Researcher: The target is UPF0438 protein YifE from Gammaproteobacteria: MAESFTTTNRFFDNKYYPRGFSRHGDFTIKEAQLLERHGYAFNELDLGKREPVTAEEKQFVEVCRGIREPATEAERVWSKYMTRIKRPKRFHTLSGGKPQMEGVDDFVETDD

The starting minibinder is: SEREMRERLREIIERARRKFSRKLRDPEHREDAEQMLRYLLEDLERGEDIGELIEELMAFARRNKRMIREERARNQ

A model of the two together, with the target as the first chain:
């Protein structure tokens, strides 16, 4: 039986996640593991370098094309990843610089 | 100084660890948060850039505050 998202390559992103997907605050450990294990296949499917074979892969590609909303964990995690790497980071601050230490403390301690 | 900033950031991370350990109810969410903050402390001690560590902590805190709210809504 064919398995979805098979690959022999672990997935890394040294530009946006140089310390690993679990070390930048964006992903839970399970999400990071999913990206490491299957992200190469996700990327190839997204770019059209690999034809989807399974129903899961075909649905995944539809999500990448904007035809369908993310429904599976794979689709949600890949969509989150693509959103994070396609949005500009705050490399410069229009309002006066990087967060100060004092602002960090207040943010961590306050409830929403 | 950089040493003072790192020590202060360590204190903030330790307070975050205590807060989220108390506030998160789902054991899986608690274990994830504990490990993520442990990674953050390791990177801090390894000398990673303070600005990057602050951004990571802020992203972590934002995500886990949302998770606490979702747990509260689900458990009612």
């Amino acid at each position: 039986m064919a398995e979805s998202f098979t690959t022999t390559n672990r997935f890394f992103d040294n530009k946006y996640y140089p310390r690993g997907f679990s070390r930048h605050g964006d992903f839970t450990i399970k999400e990071a593991q999913l990206l490491e294990r299957h992200g190469y296949a996700f990327n190839e499917l997204d770019l059209g370098k690999r034809e989807p074979v399974t129903a899961e892969e075909k649905q995944f590609v539809e999500v990448c094309r904007g035809i369908r909303e993310p429904a599976t964990e794979a689709e949600r995690v890949w969509s989150k990843y693509m959103t994070r790497i396609k949005r500009p980071k705050r490399f410069h601050t229009l309002s006066g610089g990087k967060p100060q230490m004092e602002g960090v403390d207040d943010f961590v301690e306050t409830d929403d | 100084s950089e040493r003072e900033m790192r020590e202060r950031l360590r204190e903030i991370i330790e307070r975050a660890r205590r807060k989220f350990s108390r506030k998160l109810r789902d054991p899986e969410h608690r274990e994830d948060a504990e490990q993520m903050l442990r990674y953050l402390l390791e990177d801090l001690e390894r000398g990673e850039d303070i600005g990057e560590l602050i951004e990571e902590l802020m992203a972590f805190a934002r995500r886990n505050k949302r998770m606490i709210r979702e747990e509260r809504a689900r458990n009612q």

Modeller: All structures and binding changes here are computed predictions, not measurements.

Researcher: What does Leu57Tyr in the binder do to binding?

Modeller: Predicted binding is essentially unaltered, so Leu57 stays. On helix 3, leucine rests against target Val108, whereas tyrosine meets Val104. One hydrophobic contact appears to replace another, with no net benefit.

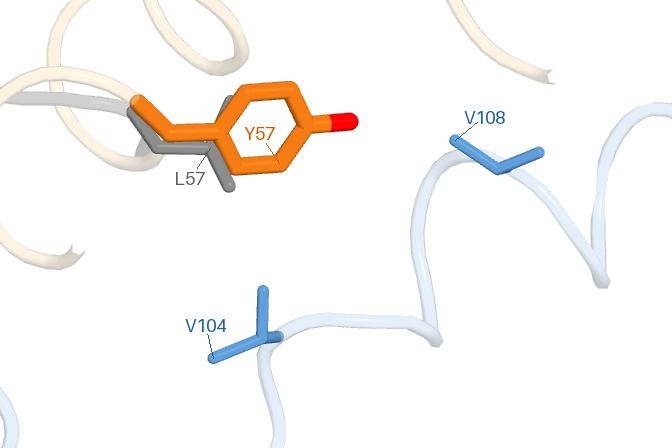
Leu57Tyr, with the old side chain gray, the new one orange, and target Val104 and Val108 blue. Here and below, any dashes link polar atoms that lie close in one sampled model; the text goes by what most predictions agree on, which may be fewer bonds.

Researcher: Is binding increased, decreased or unchanged with Met36Pro?

Modeller: Decreased, in the prediction. Methionine on helix 2 touches target Ser22, but the proline variant cannot be placed reliably. Proline lacks a backbone amide hydrogen and may disturb the helix.

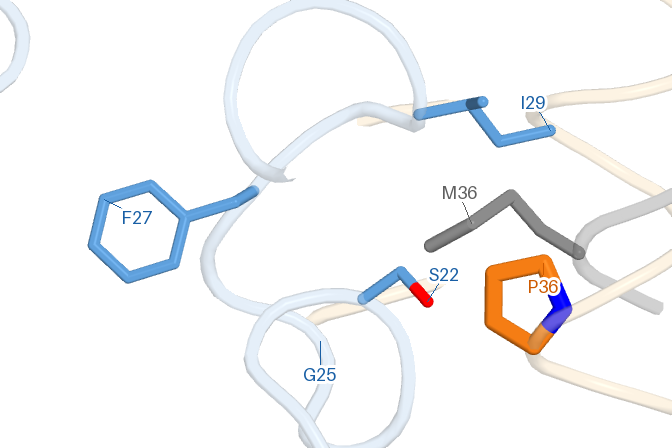
Met36Pro with target Ser22, Gly25, Phe27 and Ile29.

Researcher: Does Met36Gln enhance binding?

Modeller: Yes, it is predicted to, and it is carried forward. Glutamine leaves target Ser22 to lie against Ile29 and hydrogen-bond to the Phe27 backbone. Its combination of reach and a polar tip probably suits this junction of loop and helix.

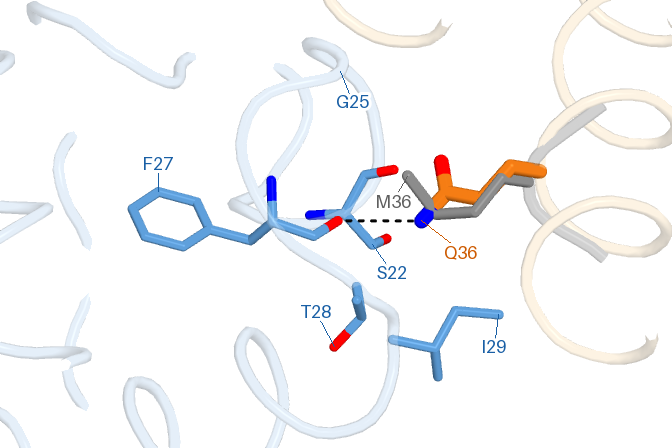
Met36Gln with target Ser22, Phe27 and Ile29.

Researcher: Would Gln35Phe bind less well than the best design so far?

Modeller: Yes, much less well, by prediction. Gln35 on helix 2 also contacts target Ile29. A rigid aromatic ring may be too bulky there, but the variant has no dependable modelled arrangement to confirm that.

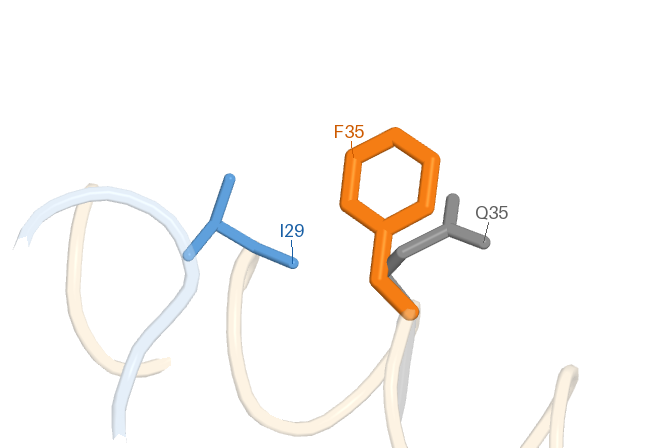
Gln35Phe with target Ile29.

Researcher: What is your verdict on Glu56Asp?

Modeller: Very favourable; predicted binding rises sharply, and the substitution is kept. On helix 3, both acids form a salt bridge with target Arg19 and touch His24. Aspartate gives up contact with target Arg23 but adds a hydrogen bond to His24. The shorter chain seems to position its carboxylate better. Elsewhere, binder Glu42 gains a salt bridge with target Arg23.

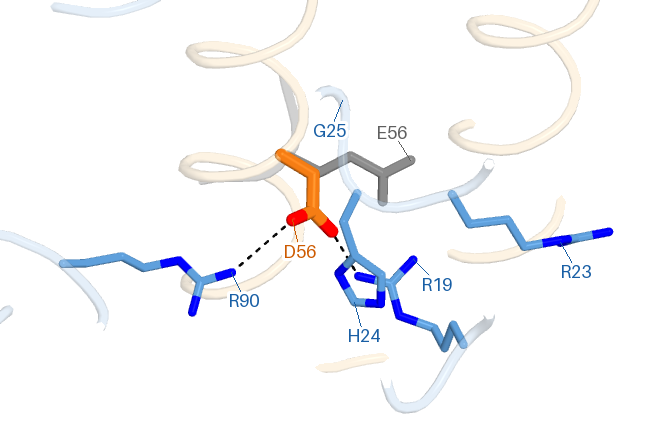
Glu56Asp with target Arg19, Arg23 and His24.

Researcher: Summarise the binding consequence of Arg63Glu.

Modeller: Enhanced binding is predicted, making this the best design so far. Arginine on helix 3 hydrogen-bonds to the target's Gly25 backbone and touches Thr28. Glutamate instead forms salt bridges with target Lys80 and Arg84. These plausibly outweigh both the like charge of nearby target Asp26 and the loss of binder Gln36's hydrogen bond.

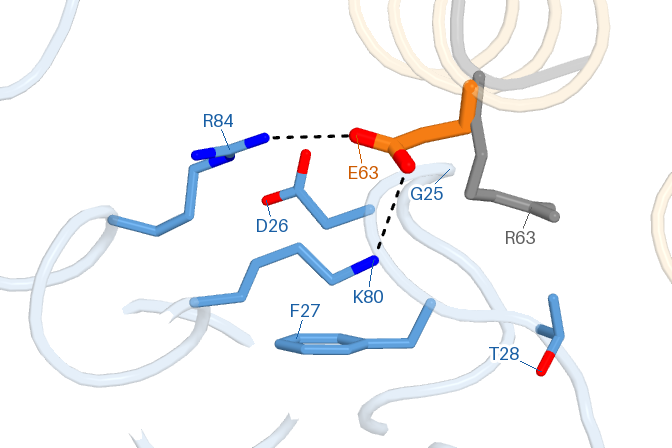
Arg63Glu with target Gly25, Asp26, Thr28, Lys80 and Arg84.

Researcher: How would you classify the effect of Ala59Asn?

Modeller: Modelled binding is about unchanged, so alanine stays. This helix 3 residue sits against target Gly25. Asparagine keeps that contact, reaches target Asp26 and hydrogen-bonds to the His24 backbone. The cost of stripping water from its amide may cancel the gain.

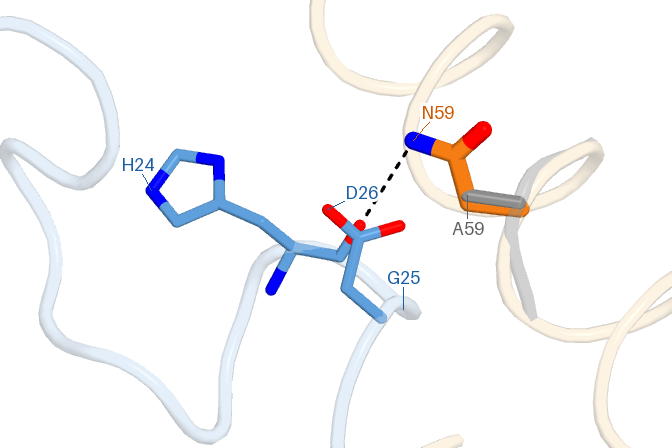
Ala59Asn with target His24, Gly25 and Asp26.

Researcher: Does Gln36Ser improve binding?

Modeller: No, it reduces predicted binding. Glutamine packs against target Ile29, which the shorter serine only grazes. Since glutamine's hydrogen bond is already absent from the best design so far, this suggests that reaching Ile29 matters in itself.

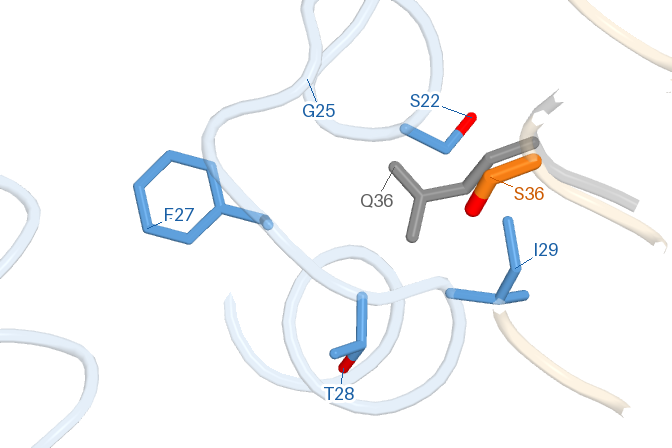
Gln36Ser with target Phe27, Thr28 and Ile29.

Researcher: Would Arg46Gln bind less well than the best design so far?

Modeller: No, it is expected to bind about as well, and Arg46 stays. This helix 2 arginine lies near the like charge of target Arg23, while glutamine makes no lasting target contact. Any repulsion relieved is apparently minor.

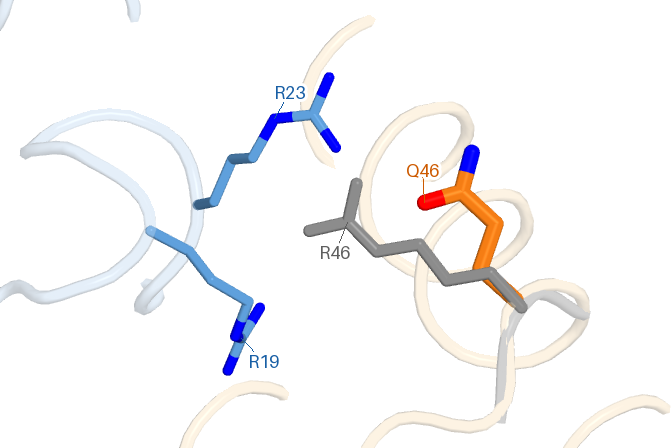
Arg46Gln with target Arg19 and Arg23.

Researcher: What verdict would you give Arg69His?

Modeller: Neutral; computed binding is flat, and the substitution is not kept. Arginine, late in helix 3, forms a salt bridge with target Asp112, which histidine scarcely reaches. That is the target's last residue, so it may be too mobile to contribute much.

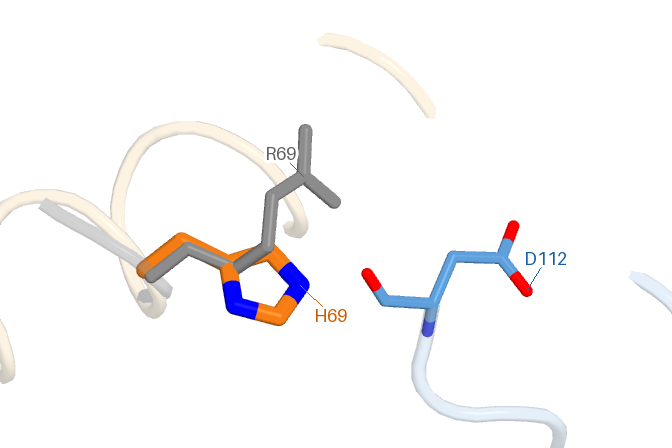
Arg69His with target Asp112.

Researcher: What is the consequence of Ala59Leu?

Modeller: Greatly reduced binding is predicted. Leucine retains the contact with target Gly25 and adds Phe91, but binder Glu28 and Asp32 lose their salt bridge and backbone hydrogen bond with target Lys30. As asparagine is tolerated here, hydrophobic bulk beside this polar loop may be what shifts the binder.

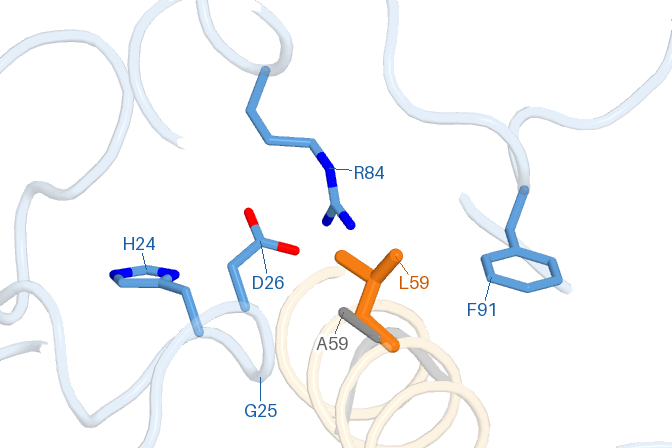
Ala59Leu with target Gly25, Asp26 and Phe91.

Researcher: Does Gln36Met leave binding increased, decreased or unchanged?

Modeller: Sharply decreased, according to the prediction. The restored methionine settles against target Gly25 and Thr28 instead of Ile29. Length alone therefore seems insufficient, and glutamine's polar end may help it sit in the favoured place.

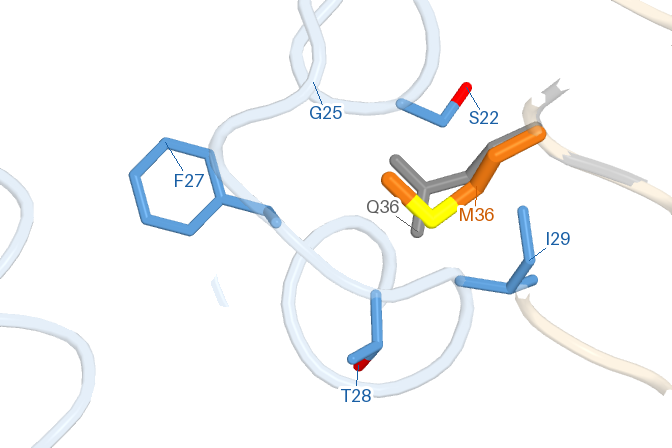
Gln36Met with target Gly25, Thr28 and Ile29.

Researcher: Does Asp43Thr enhance binding?

Modeller: No, predicted binding falls steeply. Asp43 on helix 2 pairs with both Arg19 and Arg23 of the target. Neutral threonine cannot make those salt bridges, a likely explanation, though the variant's placement is too uncertain to read new contacts.

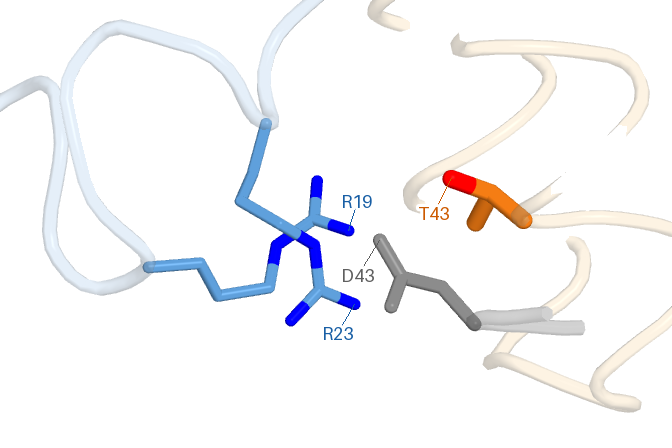
Asp43Thr with target Arg19 and Arg23.

Researcher: Would Glu63Pro bind less well than the best design so far?

Modeller: Yes, far less well, as modelled. The salt bridges to target Lys80 and Arg84 disappear, and proline finds no consistent partner. It may also bend helix 3, so lost charge and backbone strain cannot be separated.

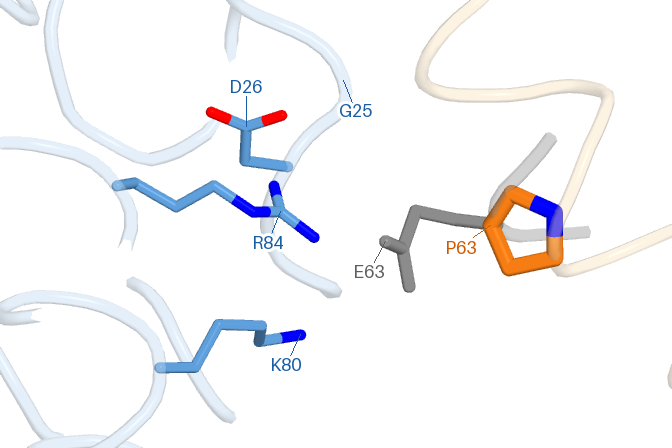
Glu63Pro with target Asp26, Lys80 and Arg84.

Researcher: How do you judge Arg66Lys?

Modeller: Neutral; predicted binding holds level, and Arg66 stays. Neither side chain engages the target steadily from this helix 3 position, which probably explains why swapping positive residues matters little.

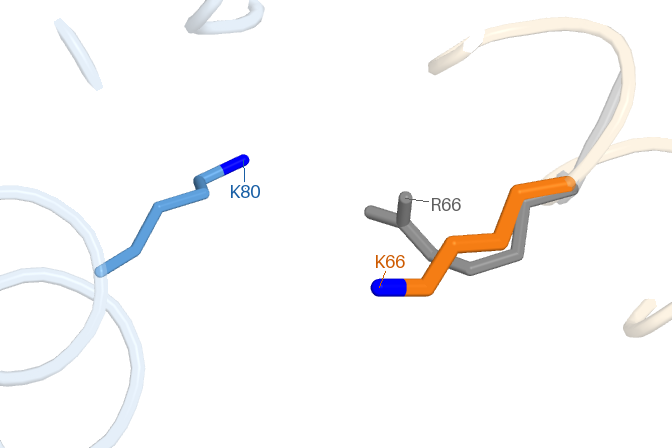
Arg66Lys with target Lys80.

Researcher: Summarise what Lys19Ile does to binding.

Modeller: Expected binding is essentially unaltered, so lysine stays. On helix 1, it forms a salt bridge with target Asp111, touches Glu109 and hydrogen-bonds to the Val108 and Thr110 backbones. Isoleucine simply rests against Val108 and Glu109, and that packing may offset the lost polar bonds.

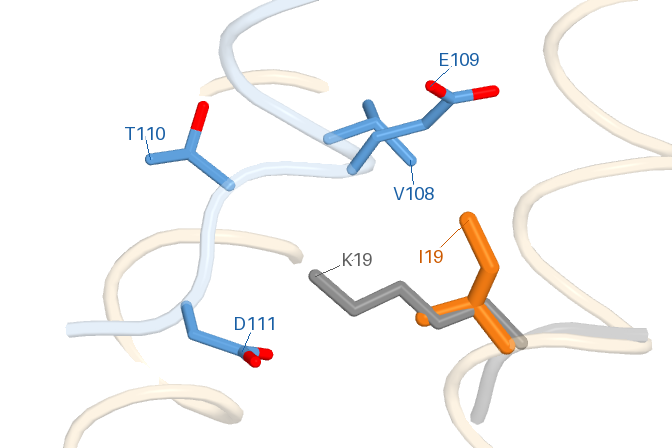
Lys19Ile with target Val108, Glu109, Thr110 and Asp111.

Researcher: Which design is best overall?

Modeller: Met36Gln/Glu56Asp/Arg63Glu, which has a confidently modelled interface and is predicted to bind far better than the start: SEREMRERLREIIERARRKFSRKLRDPEHREDAEQQLRYLLEDLERGEDIGELIEDLMAFARENKRMIREERARNQ

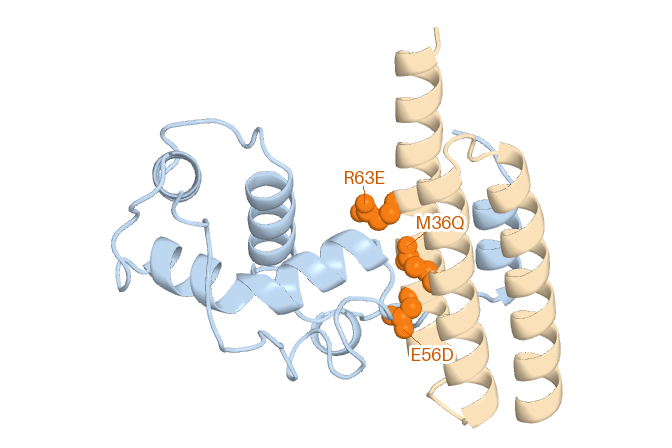
The final complex, with the target pale blue, the binder pale orange and the Met36Gln/Glu56Asp/Arg63Glu side chains as orange spheres.

Researcher: What does this target want from a binder?

Modeller: The predictions favour well-placed acids facing its basic residues: binder Asp43 against target Arg19 and Arg23, the short Asp56 against target Arg19 and His24, and Glu63 against target Lys80 and Arg84. They also favour glutamines at binder positions 35 and 36, both against target Ile29, and alanine or asparagine at 59.

Hydrophobic residues on binder helices 1 and 3 cover target Met101, Val104, Phe107 and Val108, though these variants hardly probe that patch. Binder positions 19, 46, 57, 66 and 69 each tolerate the substitution tried, without benefit.

The predictions argue against proline at binder positions 36 and 63, serine or methionine at 36, phenylalanine at 35, leucine at 59, and trading the acid at 43 for threonine.